Client: How does a small helical binder grip a surface that mixes exposed hydrophobic side chains with acidic ones, mostly on loops and strands? The target is a Pseudomonas inclusion body protein, or possibly one domain of it.

Target sequence: MSRIIDVSINFDTETILKKFPNASKDPNKPTFIPPEHIYMVTYQDNVISGQAGGELHLKGRVGDVVRWREQSISFGFEQSVILYGFVSDDPNHQLLEDPRALKAKVQTAVPNANNKTVPTCQVNENYYWRGDLLAQGKVTYHFKFMIIDRDCKCCGYFEWDPFITITN

Starting binder: DRRARLQSEAQEAVREAEEILRGARGKSPDARFDANMRVKDIRHEFYRLLQLASDDDLERILLDLYADLFAALRDFFAQ

Modelled complex:
């Protein structure tokens, strides 16, 4: 009945930093960027339009849960990405519950150098953002994110705006 | 000329977006969503203008105007 809508958000952090070298260093005033360097991916059944784009139009039903998780295309080797804020055109959170950042311990299979066909498992701590779909309607929302370099220093604060339609 | 035309188009785009957002303040969720979608169309046109900028000074002027549009969006979402 209730479904989980998982959204992977992949950032081309190198191109973003190259095009916005003077990005905001104030987390309260992030630099708004065009969506062309952001790739939001979900299961096809959750897509109205814009799969693998920065303006992914999700569909969900009342009672569904959306989970957003961010990553850089370089797997964090060159830069990391952290979502740190959410705002929307649903100011009273009547359609989409105010999303919140959560963490969970997830048992994850990893490669086994001694036997490539038999993976080992380890517990990873994953962060994600959770938002519950509360009522029918359409919501445009902004995620705010920061890009962090290999020395754990902030390269800038950014935002962009995808959207979702909620039905019964 | 081309530079003046591009700058004028960008200025009009900012003014139009500000008017749309102002008109939608305090309206229903559907009206606010529609306003945001219209402003997204304007922002896409602005991205096109940025791609047409042929020199650093014009690009800087356009980015400053985009920052004005961005401020209007931030105010609209801040309630």
């Amino acid at each position: 009945m209730s479904r989980i809508i998982d959204v992977s958000i992949n950032f081309d952090t190198e191109t973003i930093l190259k095009k916005f070298p003077n990005a905001s260093k104030d987390p309260n005033k992030p630099t708004f960027i065009p969506p062309e360097h952001i790739y939001m991916v979900t299961y096809q059944d959750n897509v109205i339009s814009g799969q693998a784009g920065g303006e992914l139009h999700l569909k969900g039903r009342v009672g569904d849960v959306v989970r957003w998780r961010e990553q850089s295309i370089s797997f964090g080797f060159e830069q990391s990405v952290i979502l740190y804020g959410f705002v929307s055109d649903d100011p009273n959170h009547q359609l989409l519950e105010d999303p919140r950042a959560l963490k969970a311990k997830v048992q994850t299979a990893v490669p086994n150098a001694n036997n490539k066909t038999v993976p080992t498992c380890q517990v990873n701590e994953n962060y994600y953002w959770r938002g519950d779909l509360l009522a029918q309607g359409k919501v445009t929302y902004h995620f705010k994110f920061m890009i962090i370099d290999r020395d754990c220093k902030c390269c800038g604060y950014f935002e962009w705006d995808p959207f979702i339609t909620i039905t019964n | 000329d081309r530079r003046a035309r591009l700058q004028s188009e960008a200025q009009e785009a900012v003014r139009e977006a500000e008017e749309i957002l102002r008109g939608a303040r305090g309206k229903s969720p559907d009206a606010r969503f529609d306003a945001n979608m219209r402003v997204k169309d304007i922002r896409h046109e602005f991205y096109r203008l940025l791609q047409l900028a042929s020199d650093d000074d014009l690009e800087r002027i356009l980015l400053d105007l985009y920052a004005d549009l961005f401020a209007a969006l931030r105010d609209f979402f801040a309630q």

Consultant: It has to cover the greasy patches while leaving the charges with partners or water. All the structures and effects here come from prediction, and real binding may differ.

Client: Take Y47→I/F70→Y. The binder's Y47, on helix 2, lies against target P34 and P35, and its F70, on helix 3, against target F32.

Consultant: This variant underperforms the start in silico, and no reliable bound arrangement emerges. Losing a ring at 47 or adding a hydroxyl at 70 could disturb the packing, but their effects can't be separated.

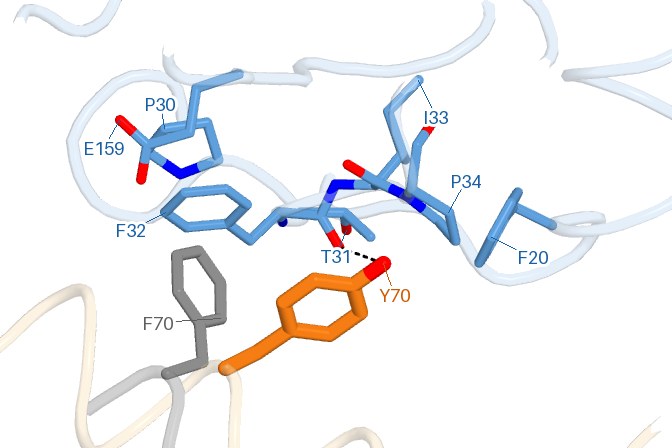
F70→Y near target F32, I33 and P34, with the old side chain gray, the new one orange and target residues blue. Throughout, dashed lines are the polar contacts of just the one model drawn; the text counts only contacts that most of the models share.

Client: And E59→R/F70→I? On helix 3, E59 has no regular partner, while F70 touches target F32.

Consultant: The pair is predicted to be harmless, without improving on the start. I70 still meets target F32, and R59 only grazes target K19. Position 70 apparently needs no aromatic ring.

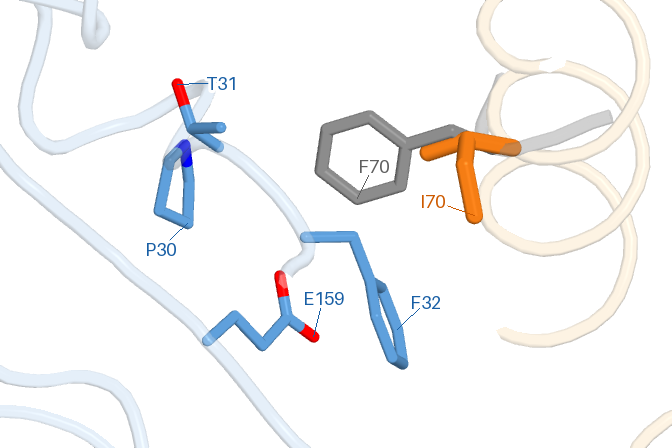
F70→I beside target P30, T31 and F32.

Client: What about Y47→W, where tyrosine rests on the two target prolines?

Consultant: The modelled interaction stays about level. Tryptophan keeps target P34 but not P35, so the larger ring seems to buy nothing. The start remains the current lead.

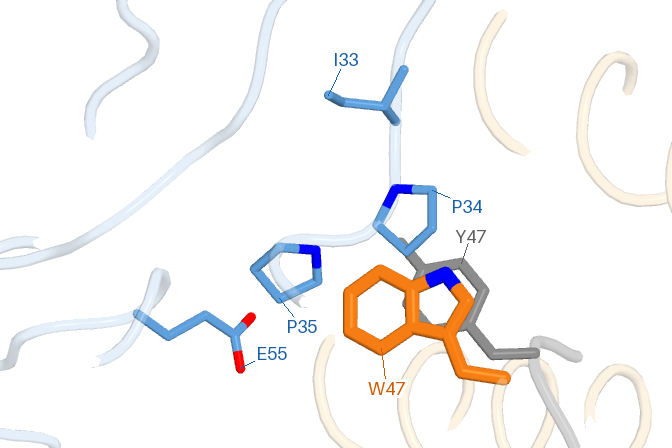
Y47→W with target I33, P34 and P35.

Client: Consider P29→L/F77→L. P29, on helix 2, just brushes target L95. F77, on helix 3, covers target V87, S88, D89 and H142.

Consultant: That brings a predicted gain, and both changes enter the current lead. L29 nestles against target Q94 and L95, while L77 keeps the old partners except V87. Leucine reaches farther than proline and suits a helix, which may explain the result, though neither change is tested alone.

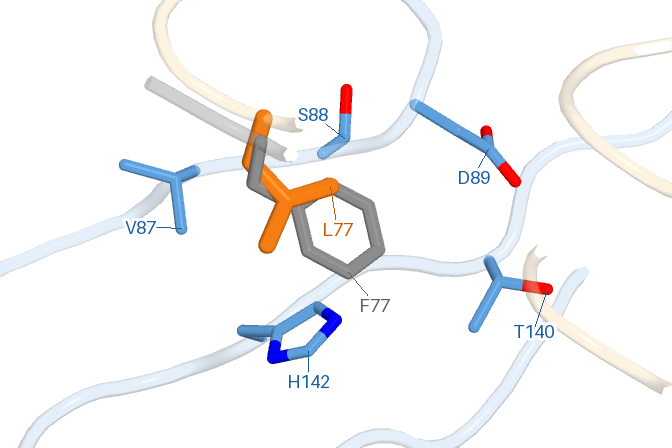
F77→L among target V87, S88, D89 and H142.

Client: Does K40→R matter? This helix 2 lysine forms salt bridges with target E55 and D161 and a hydrogen bond to the D161 backbone.

Consultant: The modelled interaction gets much weaker. Arginine preserves those bonds and adds contact with target F163, but binder R32 and N36 lose their hydrogen bonds to target D89. Perhaps the bulkier group fits only by unsettling its neighbours along the helix.

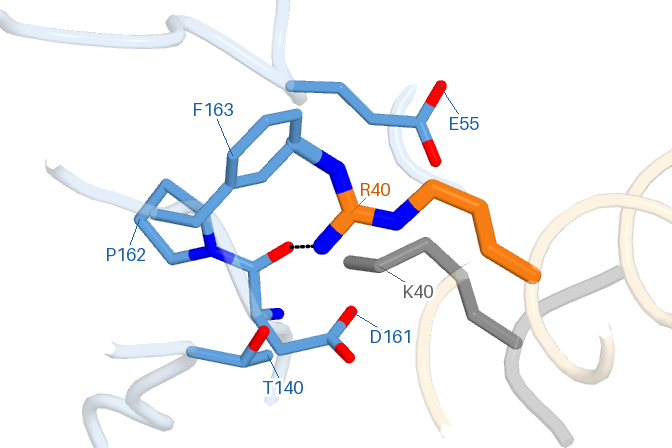
K40→R near target E55, D161 and F163.

Client: How does F70→L fare at the contact with target F32?

Consultant: It is neutral in silico and isn't kept. Leucine still touches target F32, again suggesting that an aliphatic side chain suffices here.

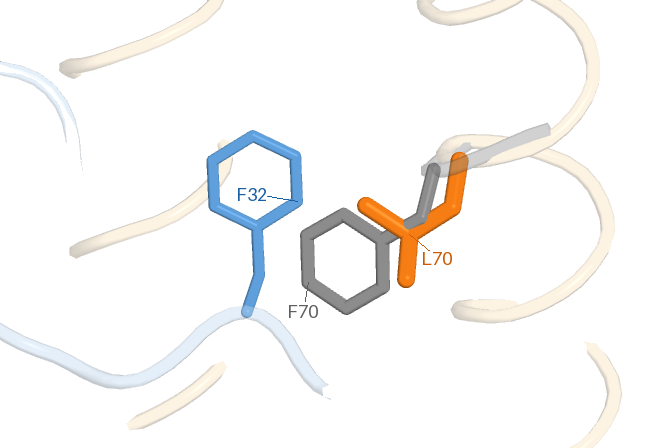
F70→L next to target F32.

Client: What happens with F33→D? The binder's F33, on helix 2, lies across target K138, V139 and T140.

Consultant: There is a large predicted loss, and the binder has no dependable placement. The ring probably shields this stretch of strand. Aspartate is short and costly to pull out of water, and the nearby lysine apparently can't compensate.

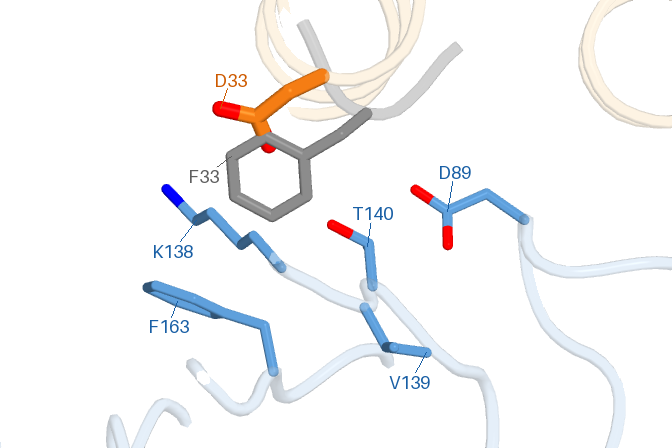
F33→D facing target K138, V139 and T140.

Client: Take R43→L/L73→R. R43, on helix 2, pairs with target D161, and L73, on helix 3, leans on target F32.

Consultant: Together they are predicted to be very harmful, leaving no trustworthy model of the complex. One removes a charge facing an acid, and the other puts a charge against a hydrophobic ring. Either could be responsible.

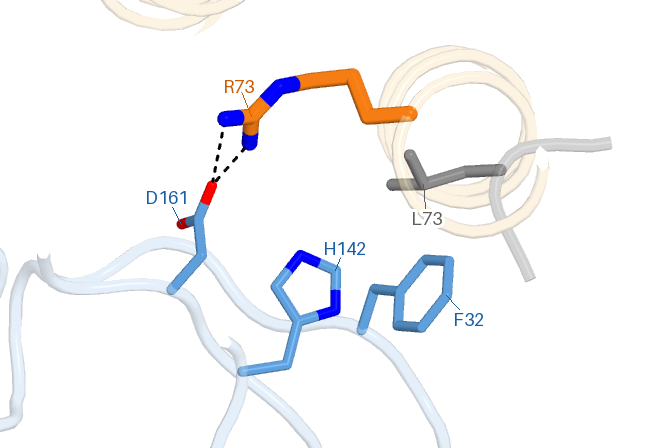
L73→R near target F32, H142 and D161.

Client: And Q51→D/L52→Q, on helix 2? Q51 skims target K19, and L52 makes no lasting contact.

Consultant: This variant outperforms the current lead in silico and replaces it. Neither new residue holds the target, yet the binder shifts. Its Q11, on helix 1, now meets target T31 and F32 and hydrogen-bonds to the F32 backbone, while the hydrogen bonds from binder R32 and N36 to target D89 disappear. The effect looks indirect, and the contacts don't explain the movement.

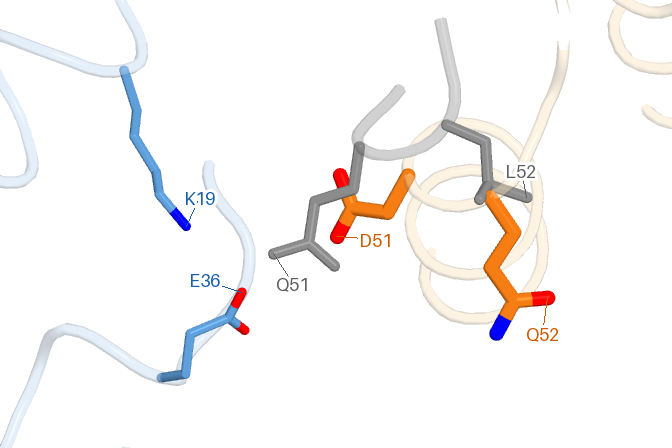
Q51→D/L52→Q with target K19 and E36.

Client: What of N36→L/R43→K? N36, on helix 2, touches target D89. R43 now lies on target F32 as well as pairing with D161.

Consultant: The variant underperforms badly in silico. L36 contacts target D89 and T140, and K43 keeps the salt bridge but leaves F32. The binder moves, and its Q11 loses hold. A greasy side chain beside an aspartate may be unfavorable, but this pair can't establish which change is at fault.

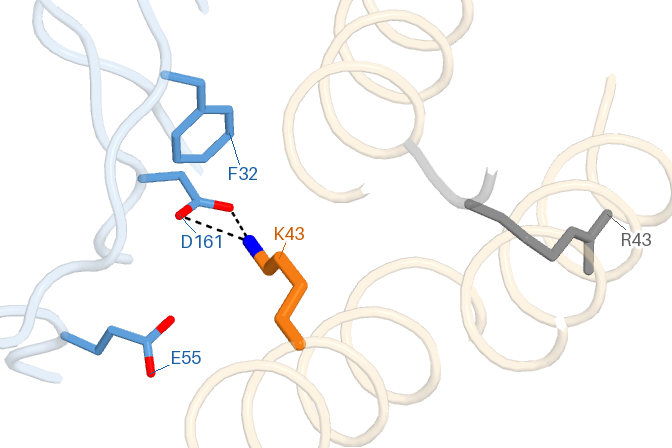
R43→K near target F32, E55 and D161, with the old binder laid onto the new pose.

Client: How about K40→V/Y47→W? K40 has its salt bridge to target E55 and its bond to the D161 backbone. Y47 touches target F20, F32 and P34 and hydrogen-bonds to the F32 backbone.

Consultant: The predicted loss is large. V40 reaches only target F163, and W47 spreads over target F32 through P35 without the hydrogen bond. The binder shifts, and its Q11 detaches. I suspect the missing lysine, since tryptophan alone is tolerated earlier, although that is in a different pose.

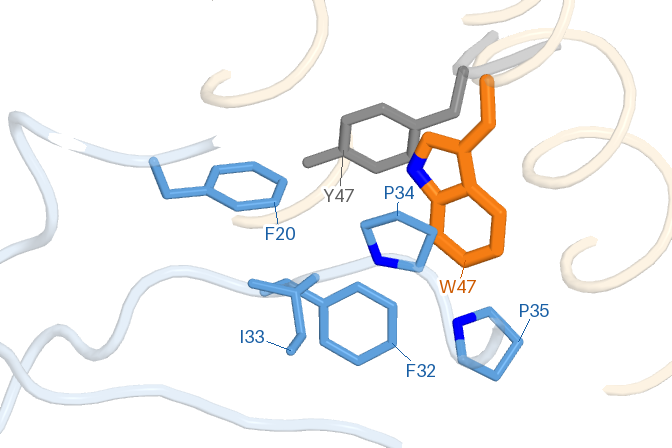
Y47→W among target F20, F32, I33, P34 and P35.

Client: Consider Q11→V/N36→L. Q11 holds target T31 and F32, including the backbone bond, and N36 sits against target D89.

Consultant: The modelled interaction weakens sharply as the binder repositions. V11 makes no consistent contact, and valine's side chain cannot hydrogen-bond. L36 again lies on target D89 and T140. Both variants with that leucine fare poorly, which makes it suspect, but losing the glutamine could matter too.

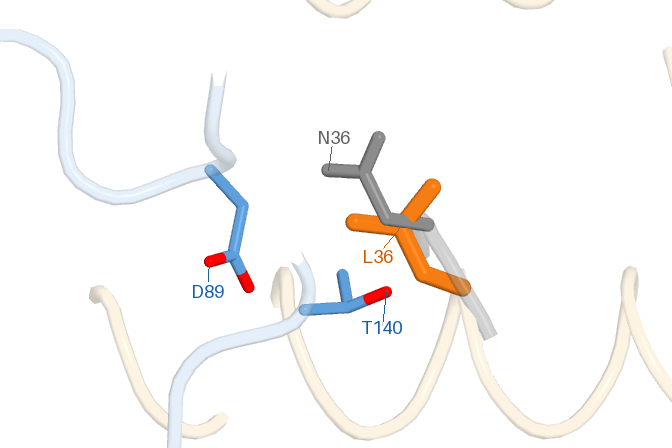
N36→L beside target D89 and T140.

Client: What does E18→L/R43→Y do? E18, on helix 1, sits near the like charge of target E159. R43 contacts target F32 and D161.

Consultant: It is predicted to be strongly harmful. L18 finds no partner, and Y43 keeps target F32 but gives up the salt bridge. The binder shifts, releasing its Q11 contacts. Any relief of repulsion seems to be outweighed, plausibly by losing the positive charge at 43.

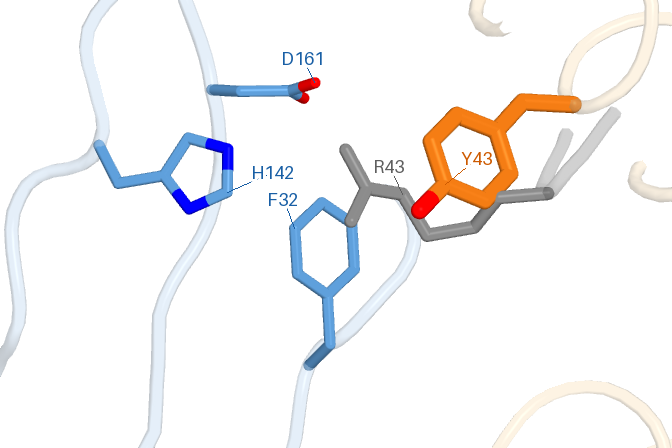
R43→Y near target F32, H142 and D161.

Client: And K40→Q, at the lysine spanning target E55 and D161?

Consultant: That variant underperforms the current lead in silico. Glutamine touches target D161 but makes neither the salt bridge nor the backbone bond. Binder Q11 and R15 find target E159 instead of Q11 bonding to F32. Polarity alone apparently can't replace lysine's charged tip.

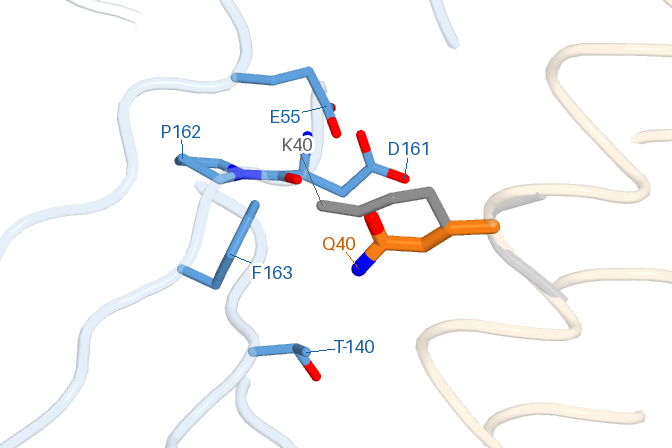
K40→Q with target E55, D161 and F163.

Client: What about R43→K alone, where arginine meets target F32 and D161?

Consultant: It is predicted to be helpful and joins the current lead. Lysine retains both contacts and adds a hydrogen bond to target H142, while binder N36 gains target T140 and binder M37 gains target F163. The slimmer cation may let helix 2 settle better. This also points to leucine 36 as the trouble in N36→L/R43→K.

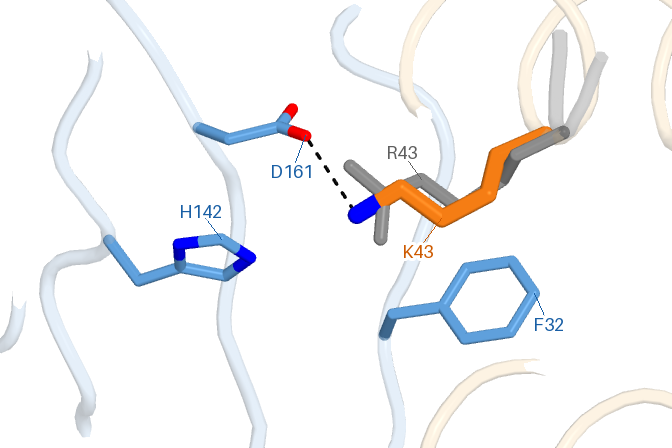
R43→K among target F32, H142 and D161.

Client: Take M37→Q/K40→R. M37, on helix 2, covers target T140 and F163, and K40 still engages target E55 and D161.

Consultant: The modelled interaction gets weaker, so neither is kept. Q37 hydrogen-bonds to target T140 but leaves F163. R40 pairs with both acids, yet binder E18 and K43 lose their bonds to target H142. Arginine may again disturb nearby contacts, and losing methionine's hydrophobic cover could contribute.

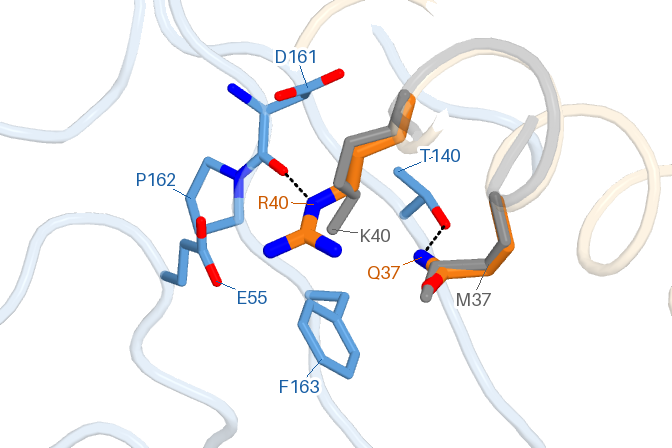
M37→Q/K40→R near target E55, T140, D161 and F163.

Client: Which design comes out best overall?

Consultant: The one carrying P29→L/R43→K/Q51→D/L52→Q/F77→L. It far outperforms the start in silico, and its interface is modelled with confidence.

Final binder: DRRARLQSEAQEAVREAEEILRGARGKSLDARFDANMRVKDIKHEFYRLLDQASDDDLERILLDLYADLFAALRDFLAQ

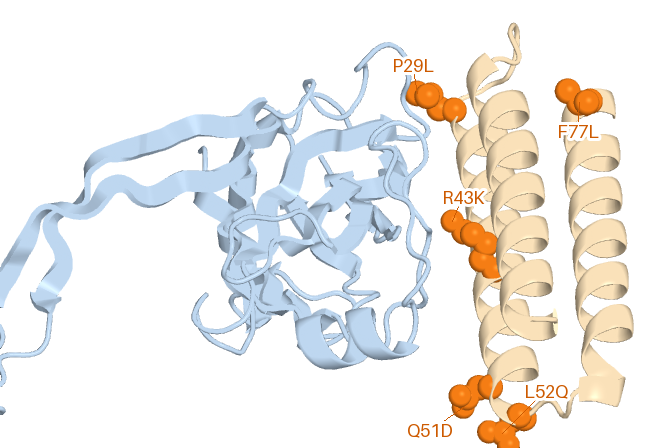
The whole final complex, with the target pale blue, the binder pale orange and side chains that differ from the start as orange spheres.

Client: So what does this target want from a binder?

Consultant: The predictions favor an interface carried by helix 2, with lysines at binder positions 40 and 43 facing target E55 and D161. Charge and shape both seem to count, since lysine beats arginine at each and every variant with an uncharged replacement does worse.

Around them, the favored design places hydrophobic side chains: F33 on the target's K138 to T140 strand, M37 on target F163, and L29 on target L95. Binder Y47 and Q11 combine packing with hydrogen bonds to the backbone of target F32, and polar N36 sits by target D89. In the earlier pose, position 70 accepts phenylalanine, leucine or isoleucine.

The predictions argue against aspartate at 33 and against replacing lysine 40. From paired changes only, they also caution against leucine at 36, valine at 11, glutamine at 37 and arginine at 73.